Scientist: Which surface does this nanobody cover? The target is an RNA 2',3'-cyclic phosphodiesterase from Bacillaceae.

Target sequence: MNEQHYFLSVPVSAEIKELYSKHLADLKKQYPFKQWPHPEDLHITLVFLGAVSTKKRQELIEQINQTLNSSGLSSFTLRIGGLNTFGNERSPRILWADVQGNLEKLHKLQREINGVCQNLDLRTDNRPYRPHMTIAKKWVGQMEFLLSDDPFTESFVEWDIPYFQLIEIHPKQSPKYKEIQRFNLGGE

Starting nanobody: QVKLEESGGGLVQAGGSLRLSCAASGSIFRIEDIGWFRQAPGKEREFVADIDLFFGITYYADSVKGRFTIYRDNYKNTVYLQMNSLKPEDTAVYYCNASGPTGVYEYWGQGTQVTVSS

Predicted structure:
């Protein structure tokens, strides 16, 4: 029996989704990647969880809320940065946009929430957190990848992060990510 | 802490078949995708196929679609590439590649040689 898969995520603004949508056709022509997220699926992952039982999911929600009640976690501002890649330089696996702004608060949030997951014995990645917004996956071009056109570097789009989300993955749908819980961050 | 071990390469005549295997071990919870790239002499490393370990969704390069099939065993730790109707152009070193769900980290095998003679 397959269990549903989940991750914890901060949202991106409608302006970022519109920027992506505006340039999507041209980016696809210029950079032959196999997979391109639906605009509504754009996000910045905090913690990937994988398969999680209903009981553990309920425990996670309760513990996150307790942590928020007792922590100094508050809303913060991020800024989208330019494009870069993960993987092989000539055939990258991931094309992503950089995340800038209040990275100290983003890393604090990620660290606190990852700790909650670990205390519940959820298997999480303990390697350094590298925040990013995935633009495309799996280079399939015949020529080597070369980054030239970058509509994000000079956009200077900022947005506030007033909450983060628990996301359920529905891989046969588009958009495939469904918010099932929202966790508000303090306004101070 | 993910180790990938390939096997199944070799010499085959055009029109023949081979099956490559990639066994993953170690921190396998850190991987979402396992697949294959290949590099022919004097050419760039190119994508061949991959499979999503969580949902079983497969992807193929256009050059191999219909001839190659990627699949996993019931335990999801071994991924196979069935290569049918092989052509001399398929001659390359085939590398197993795995990546995690956020895409930040990836892993490579040592490679296995496939040679297709005409």

Colleague: It covers strands bearing the target's H5, F48, F86 and R93, along with loops rich in positive charge, including K34, R123, R127, R130 and K138. Numbering runs sequentially along each chain, without an antibody scheme. All the structures and outcomes here are computed predictions, untested by experiment.

Scientist: What does the binder mutation G103R do in CDR3?

Colleague: The glycine backbone hydrogen-bonds to target R93. With arginine, the candidate is predicted to bind far worse. It has no reliable placement, so its contacts are unknown, but a long, positive side chain may be both crowded and repelled near R93.

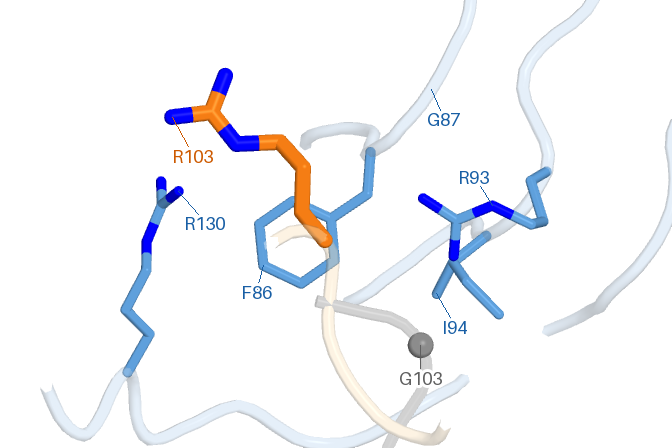
G103R overlaid on the earlier pose, with the old side chain gray, the new one orange and target residues, including F86, R93 and R130, blue. These views use one predicted model apiece and draw its polar contacts as dashes; a bond that most other predictions lack is treated as absent in the text.

Scientist: And E106L, in the same loop?

Colleague: E106 rests against target G87 and R93, forming a salt bridge with the latter. The modelled interface deteriorates sharply, leaving the binder's position uncertain. Leucine cannot pair with arginine's charge, which is a plausible cause.

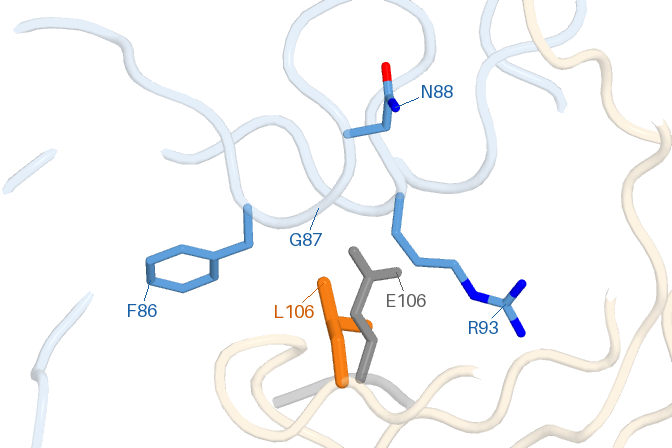
E106L beside target G87, N88 and R93.

Scientist: What about F55I in CDR2?

Colleague: F55 lies against target H5, I169 and P171. This candidate is predicted to bind much worse, and no dependable arrangement emerges. Isoleucine is hydrophobic too, so the ring's shape and reach may be what matters.

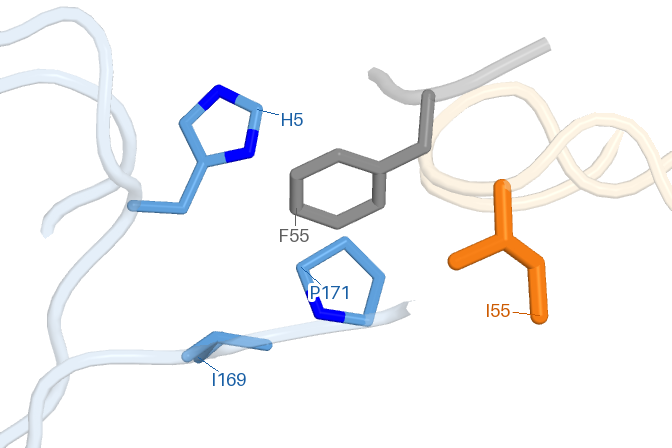
F55I with target H5, I169 and P171.

Scientist: How do D50Y and V104Y fare together?

Colleague: D50 in CDR2 forms a salt bridge with target K138, while V104 in CDR3 touches target F86 and R130. The modelled interface deteriorates greatly, with no trustworthy geometry to inspect. Lost charge or added bulk could be responsible, and neither mutation can be singled out.

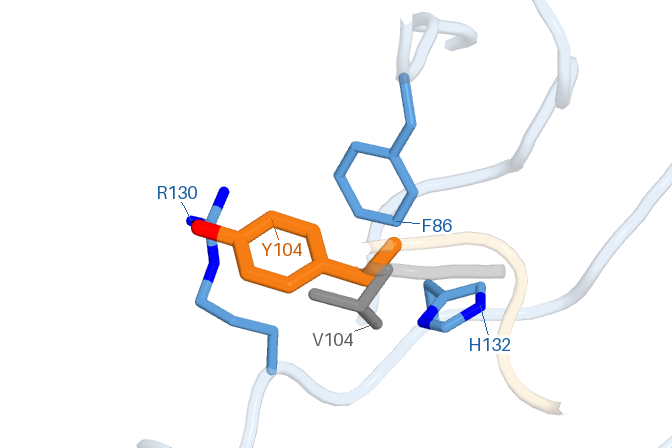
V104Y near target F86, R130 and H132.

Scientist: What happens with F55Q?

Colleague: This replaces the ring that meets target H5, I169 and P171 with a polar amide. The candidate is predicted to bind far worse and cannot be placed with confidence. Glutamine probably makes a poor partner for that largely nonpolar patch.

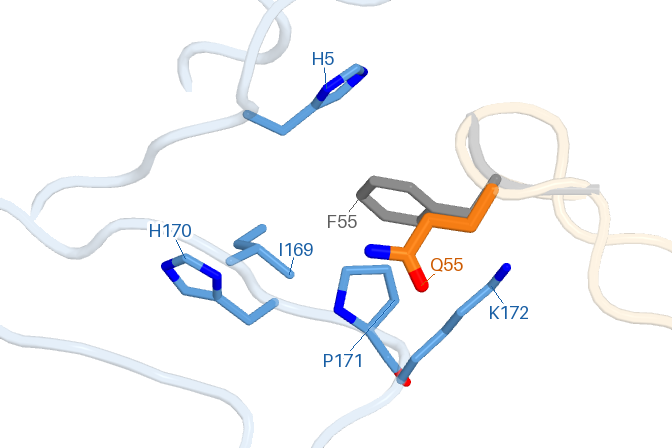
F55Q overlaid on the earlier pose, near target H5, I169 and P171.

Scientist: And Y107H, at the end of CDR3?

Colleague: Y107 hydrogen-bonds to target R127. The modelled interface deteriorates. Histidine only grazes R127, perhaps because it is too short to stand in for the tyrosine hydroxyl. Binder R30 also loses its salt bridge to target D125, and binder E106 its contact with target G87.

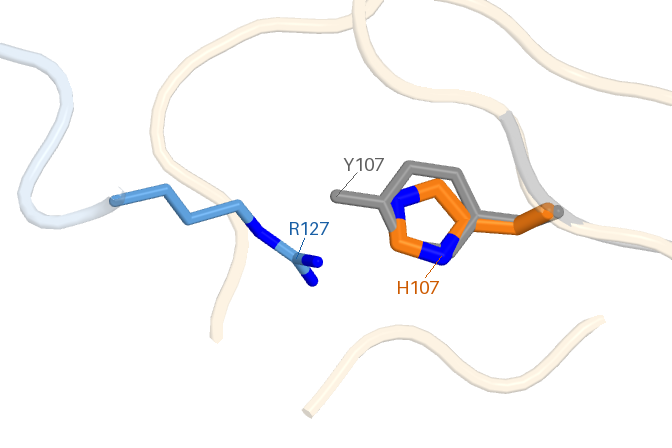
Y107H next to target R127.

Scientist: What does combining D50I with E106R do?

Colleague: Both original acids form salt bridges, D50 with target K138 and E106 with target R93. The candidate is predicted to bind much worse, and its position is unresolved. Removing two negative charges and adding a positive one likely suits this basic surface poorly, though their shares are unknown. The starting nanobody remains the best design so far.

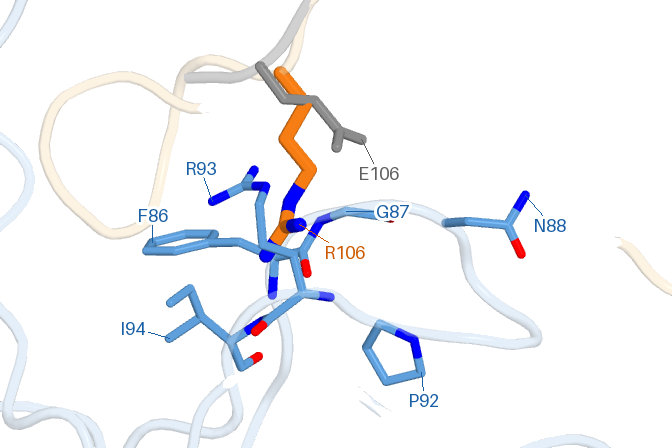
E106R overlaid on the earlier pose, beside target G87, N88 and R93.

Scientist: How about G100E in CDR3?

Colleague: G100 has no consistent contact with the target. With glutamate, the modelled interface improves greatly. E100 forms a salt bridge with target R127, which apparently outweighs having the target's negative D125 nearby. Binder Y59 loses its contacts with target Q35, and binder E106 leaves target G87. G100E is carried forward in the best design so far.

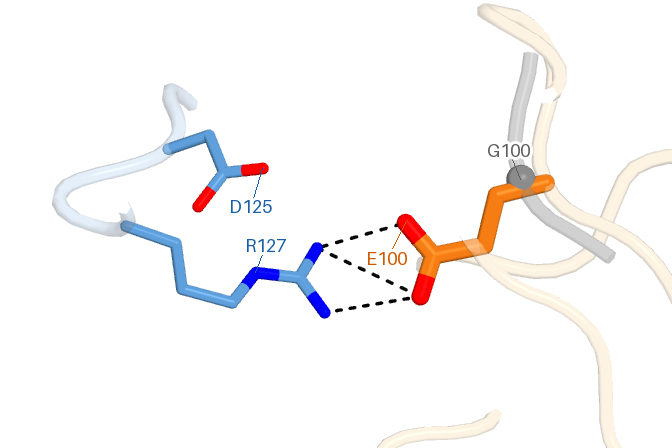
G100E with target D125 and R127.

Scientist: On that background, what does F55M do?

Colleague: The phenylalanine still sits against target H5, I169 and P171. This candidate is predicted to bind worse. Methionine keeps only P171, while the neighbouring binder F54 trades target F48 for P171. A flexible chain seems unable to cover the patch as the ring does.

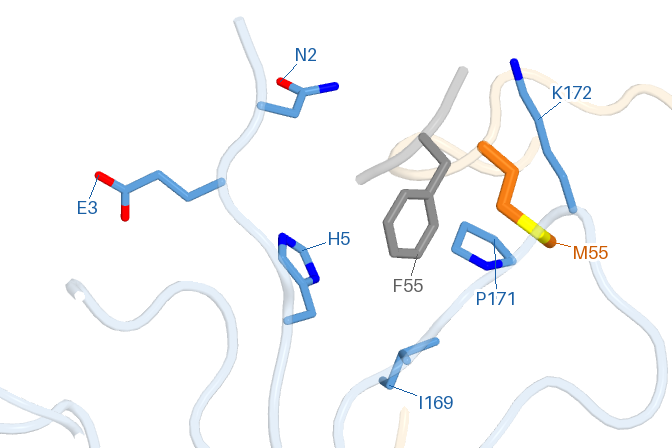
F55M among target H5, I169, P171 and K172.

Scientist: And D50L by itself?

Colleague: In the best design so far, D50 makes salt bridges to target K34 and K138. The modelled interface deteriorates. Leucine touches K138 but pairs with neither charge, which probably explains the decline. Binder Y59 gains a hydrogen bond to target Q35 and contact with K138, without making up the difference.

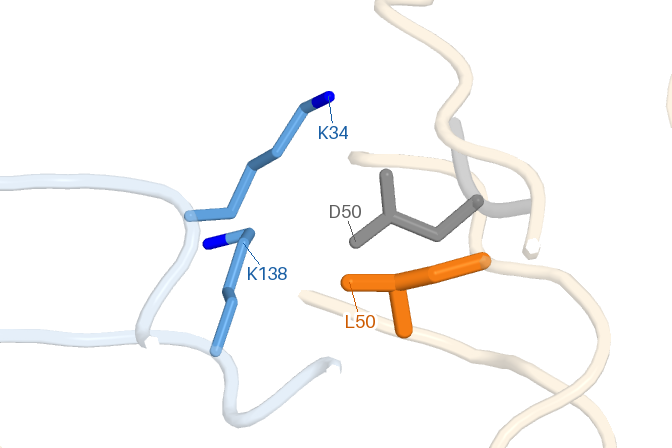
D50L near target K34 and K138.

Scientist: What comes of Y59L in CDR2?

Colleague: At this point Y59 leans on target K34. The candidate is predicted to bind better, so Y59L joins G100E in the best design so far. Leucine contacts target K34, Q35 and K138, plausibly fitting along their hydrocarbon stems. The framework also engages: binder F47 meets K138 and forms a backbone-to-backbone hydrogen bond with target W139, and the backbone of binder Y60 bonds to K34. The smaller side chain may let this face settle closer.

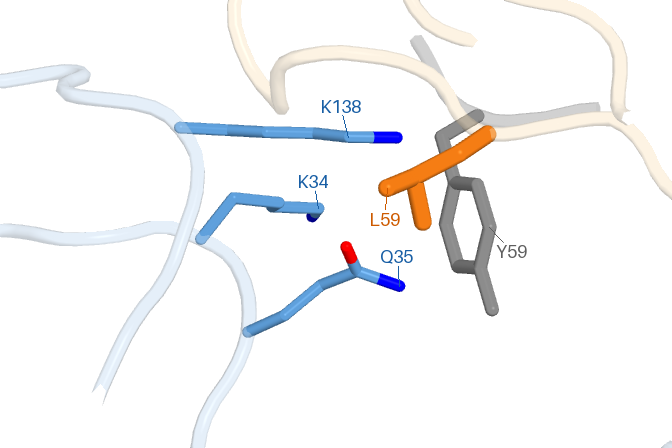
Y59L with target K34, Q35 and K138.

Scientist: What about E32T with D33W in CDR1?

Colleague: E32 just brushes target K137, and D33 forms a salt bridge with target K138. The modelled interface deteriorates severely. T32 has no lasting contact, and W33 only skims target R93 and K137. The lost bridge is a likely cause, but the two mutations are not separated.

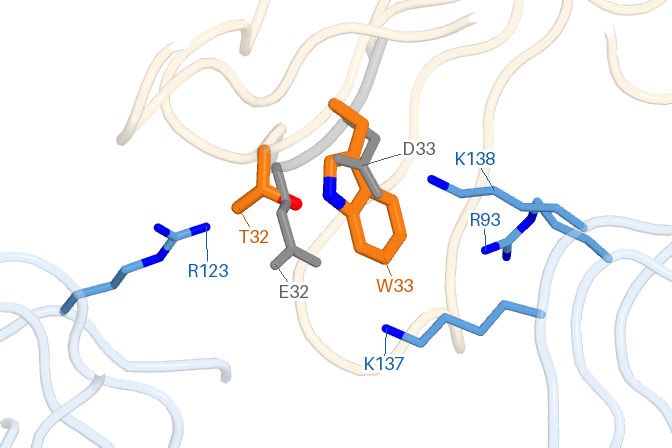
E32T and D33W near target R93, K137 and K138.

Scientist: How does S99W fare in CDR3?

Colleague: S99 touches target R93 and hydrogen-bonds to it. The candidate is predicted to bind worse. Tryptophan lies against target R93 and I94 without that bond. Binder F47 loses its links to target K138 and W139, and binder E106 no longer rests on R93. Some contacts appear, including a salt bridge from binder D50 to R93, but the bulk seems to disturb more than it adds.

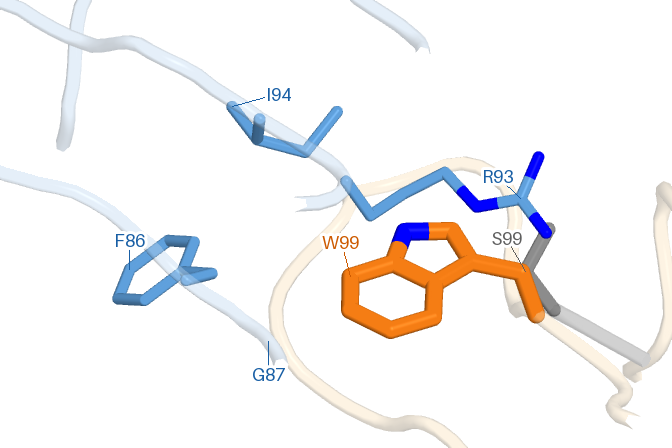
S99W beside target F86, R93 and I94.

Scientist: And D50E?

Colleague: Here D50 pairs with target K138. The modelled interface is about as good as before, and the mutation is not kept. Glutamate preserves the salt bridge and lies against K138, although binder F47 loses its contact with that lysine and its bond to target W139. Taken with D50L, this suggests that charge matters more here than length.

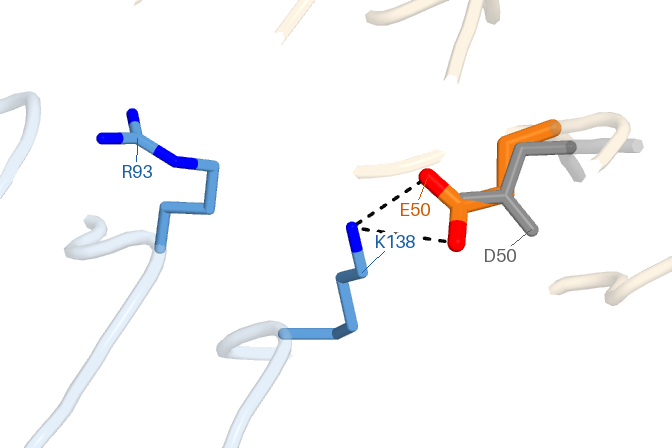
D50E with target R93 and K138.

Scientist: What do F54H and V104A do together?

Colleague: F54 in CDR2 contacts target H5 and F48, while V104 contacts target F86 and R130. The candidate is predicted to bind far worse. H54 retains only H5, and A104 only F86. Binder F47 loses its bond to target W139, though binder Y107 gains one to target R127. Thinner hydrophobic coverage is a reasonable explanation, at either position or both.

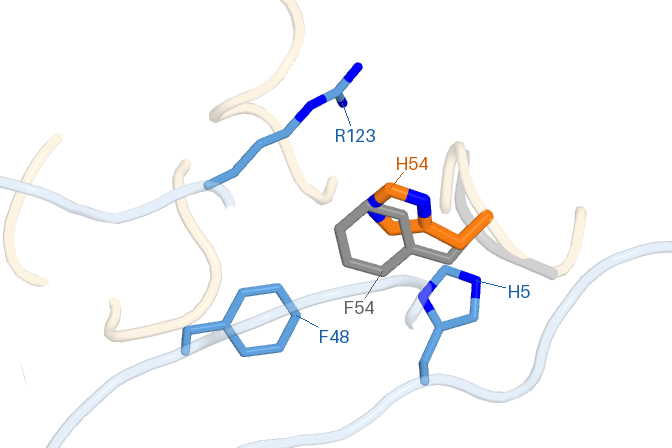
F54H near target H5, F48 and R123.

Scientist: How about F29Y with D33E in CDR1?

Colleague: F29 now makes only glancing contact with target R123, and D33 pairs with target K138. The modelled interface improves, and both mutations enter the best design so far. Y29 hydrogen-bonds to R123 through its backbone, E33 forms salt bridges with target R93 and K138, and binder D50 gains a bridge to R93. Glutamate's extra reach may tie this charged network together, but the gain cannot be assigned to either mutation alone.

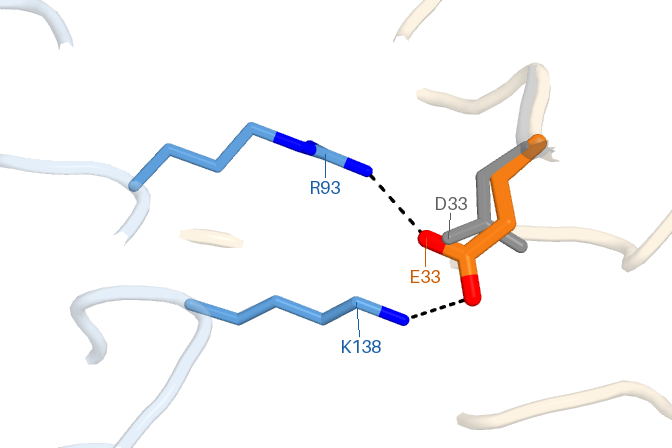
D33E with target R93 and K138.

Scientist: What does F55V do from there?

Colleague: F55 again starts against target H5, I169 and P171. The candidate is predicted to bind worse. Valine reaches only P171, probably being too small to span the patch. Target R93 also changes partners, losing its bonds to binder E33, D50 and N97 while gaining bonds to binder G103 and E106.

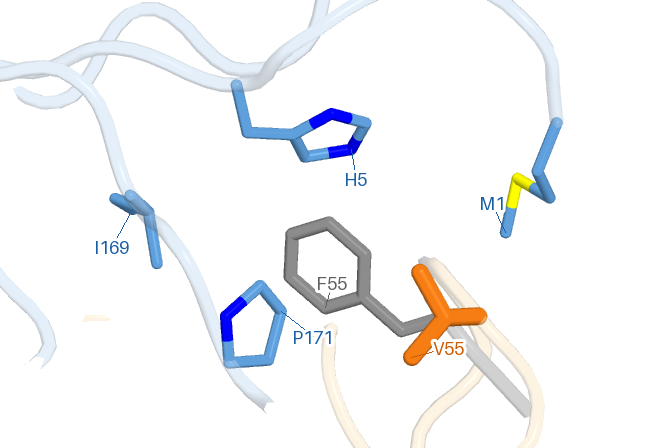
F55V beside target H5, I169 and P171.

Scientist: Which design is best overall?

Colleague: The one carrying F29Y, D33E, Y59L and G100E. It is predicted to bind far better than the starting nanobody, and its interface is modelled with confidence.

Its sequence: QVKLEESGGGLVQAGGSLRLSCAASGSIYRIEEIGWFRQAPGKEREFVADIDLFFGITLYADSVKGRFTIYRDNYKNTVYLQMNSLKPEDTAVYYCNASEPTGVYEYWGQGTQVTVSS

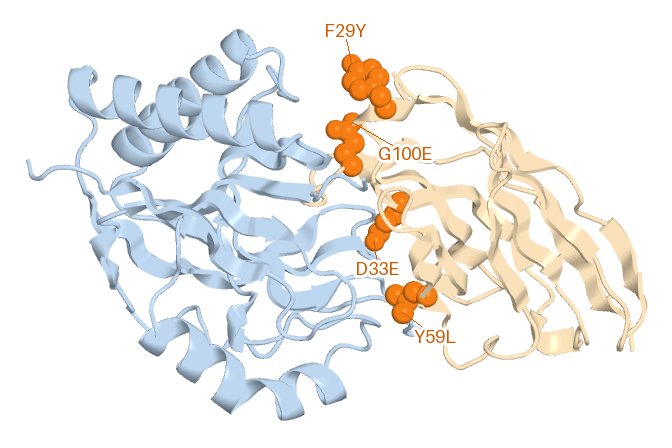
The whole final complex, with the target pale blue, the binder pale orange and the side chains of F29Y, D33E, Y59L and G100E as orange spheres.

Scientist: So what does this target want from a binder?

Colleague: The predictions favor acids facing its basic side chains: binder E100 at target R127, binder E33 and an acid at position 50 at target R93 and K138, and binder E106 beside R93. They also favor well-fitted hydrophobic groups. Binder F55 spans target H5, I169 and P171, where isoleucine, glutamine, methionine and valine all fall short. Leucine at binder position 59 suits target K34, Q35 and K138. Binder F54 and V104 appear worth keeping against target F48 and F86 respectively, although that evidence, like that for Y29 and E33, comes from paired mutations.

In the binder's CDR3, the predictions prefer the small S99 and G103 to the bulky replacements tried, and tyrosine to histidine at 107. They argue against removing paired acids, shrinking the aromatic contacts, or placing positive charge or extra bulk near target R93.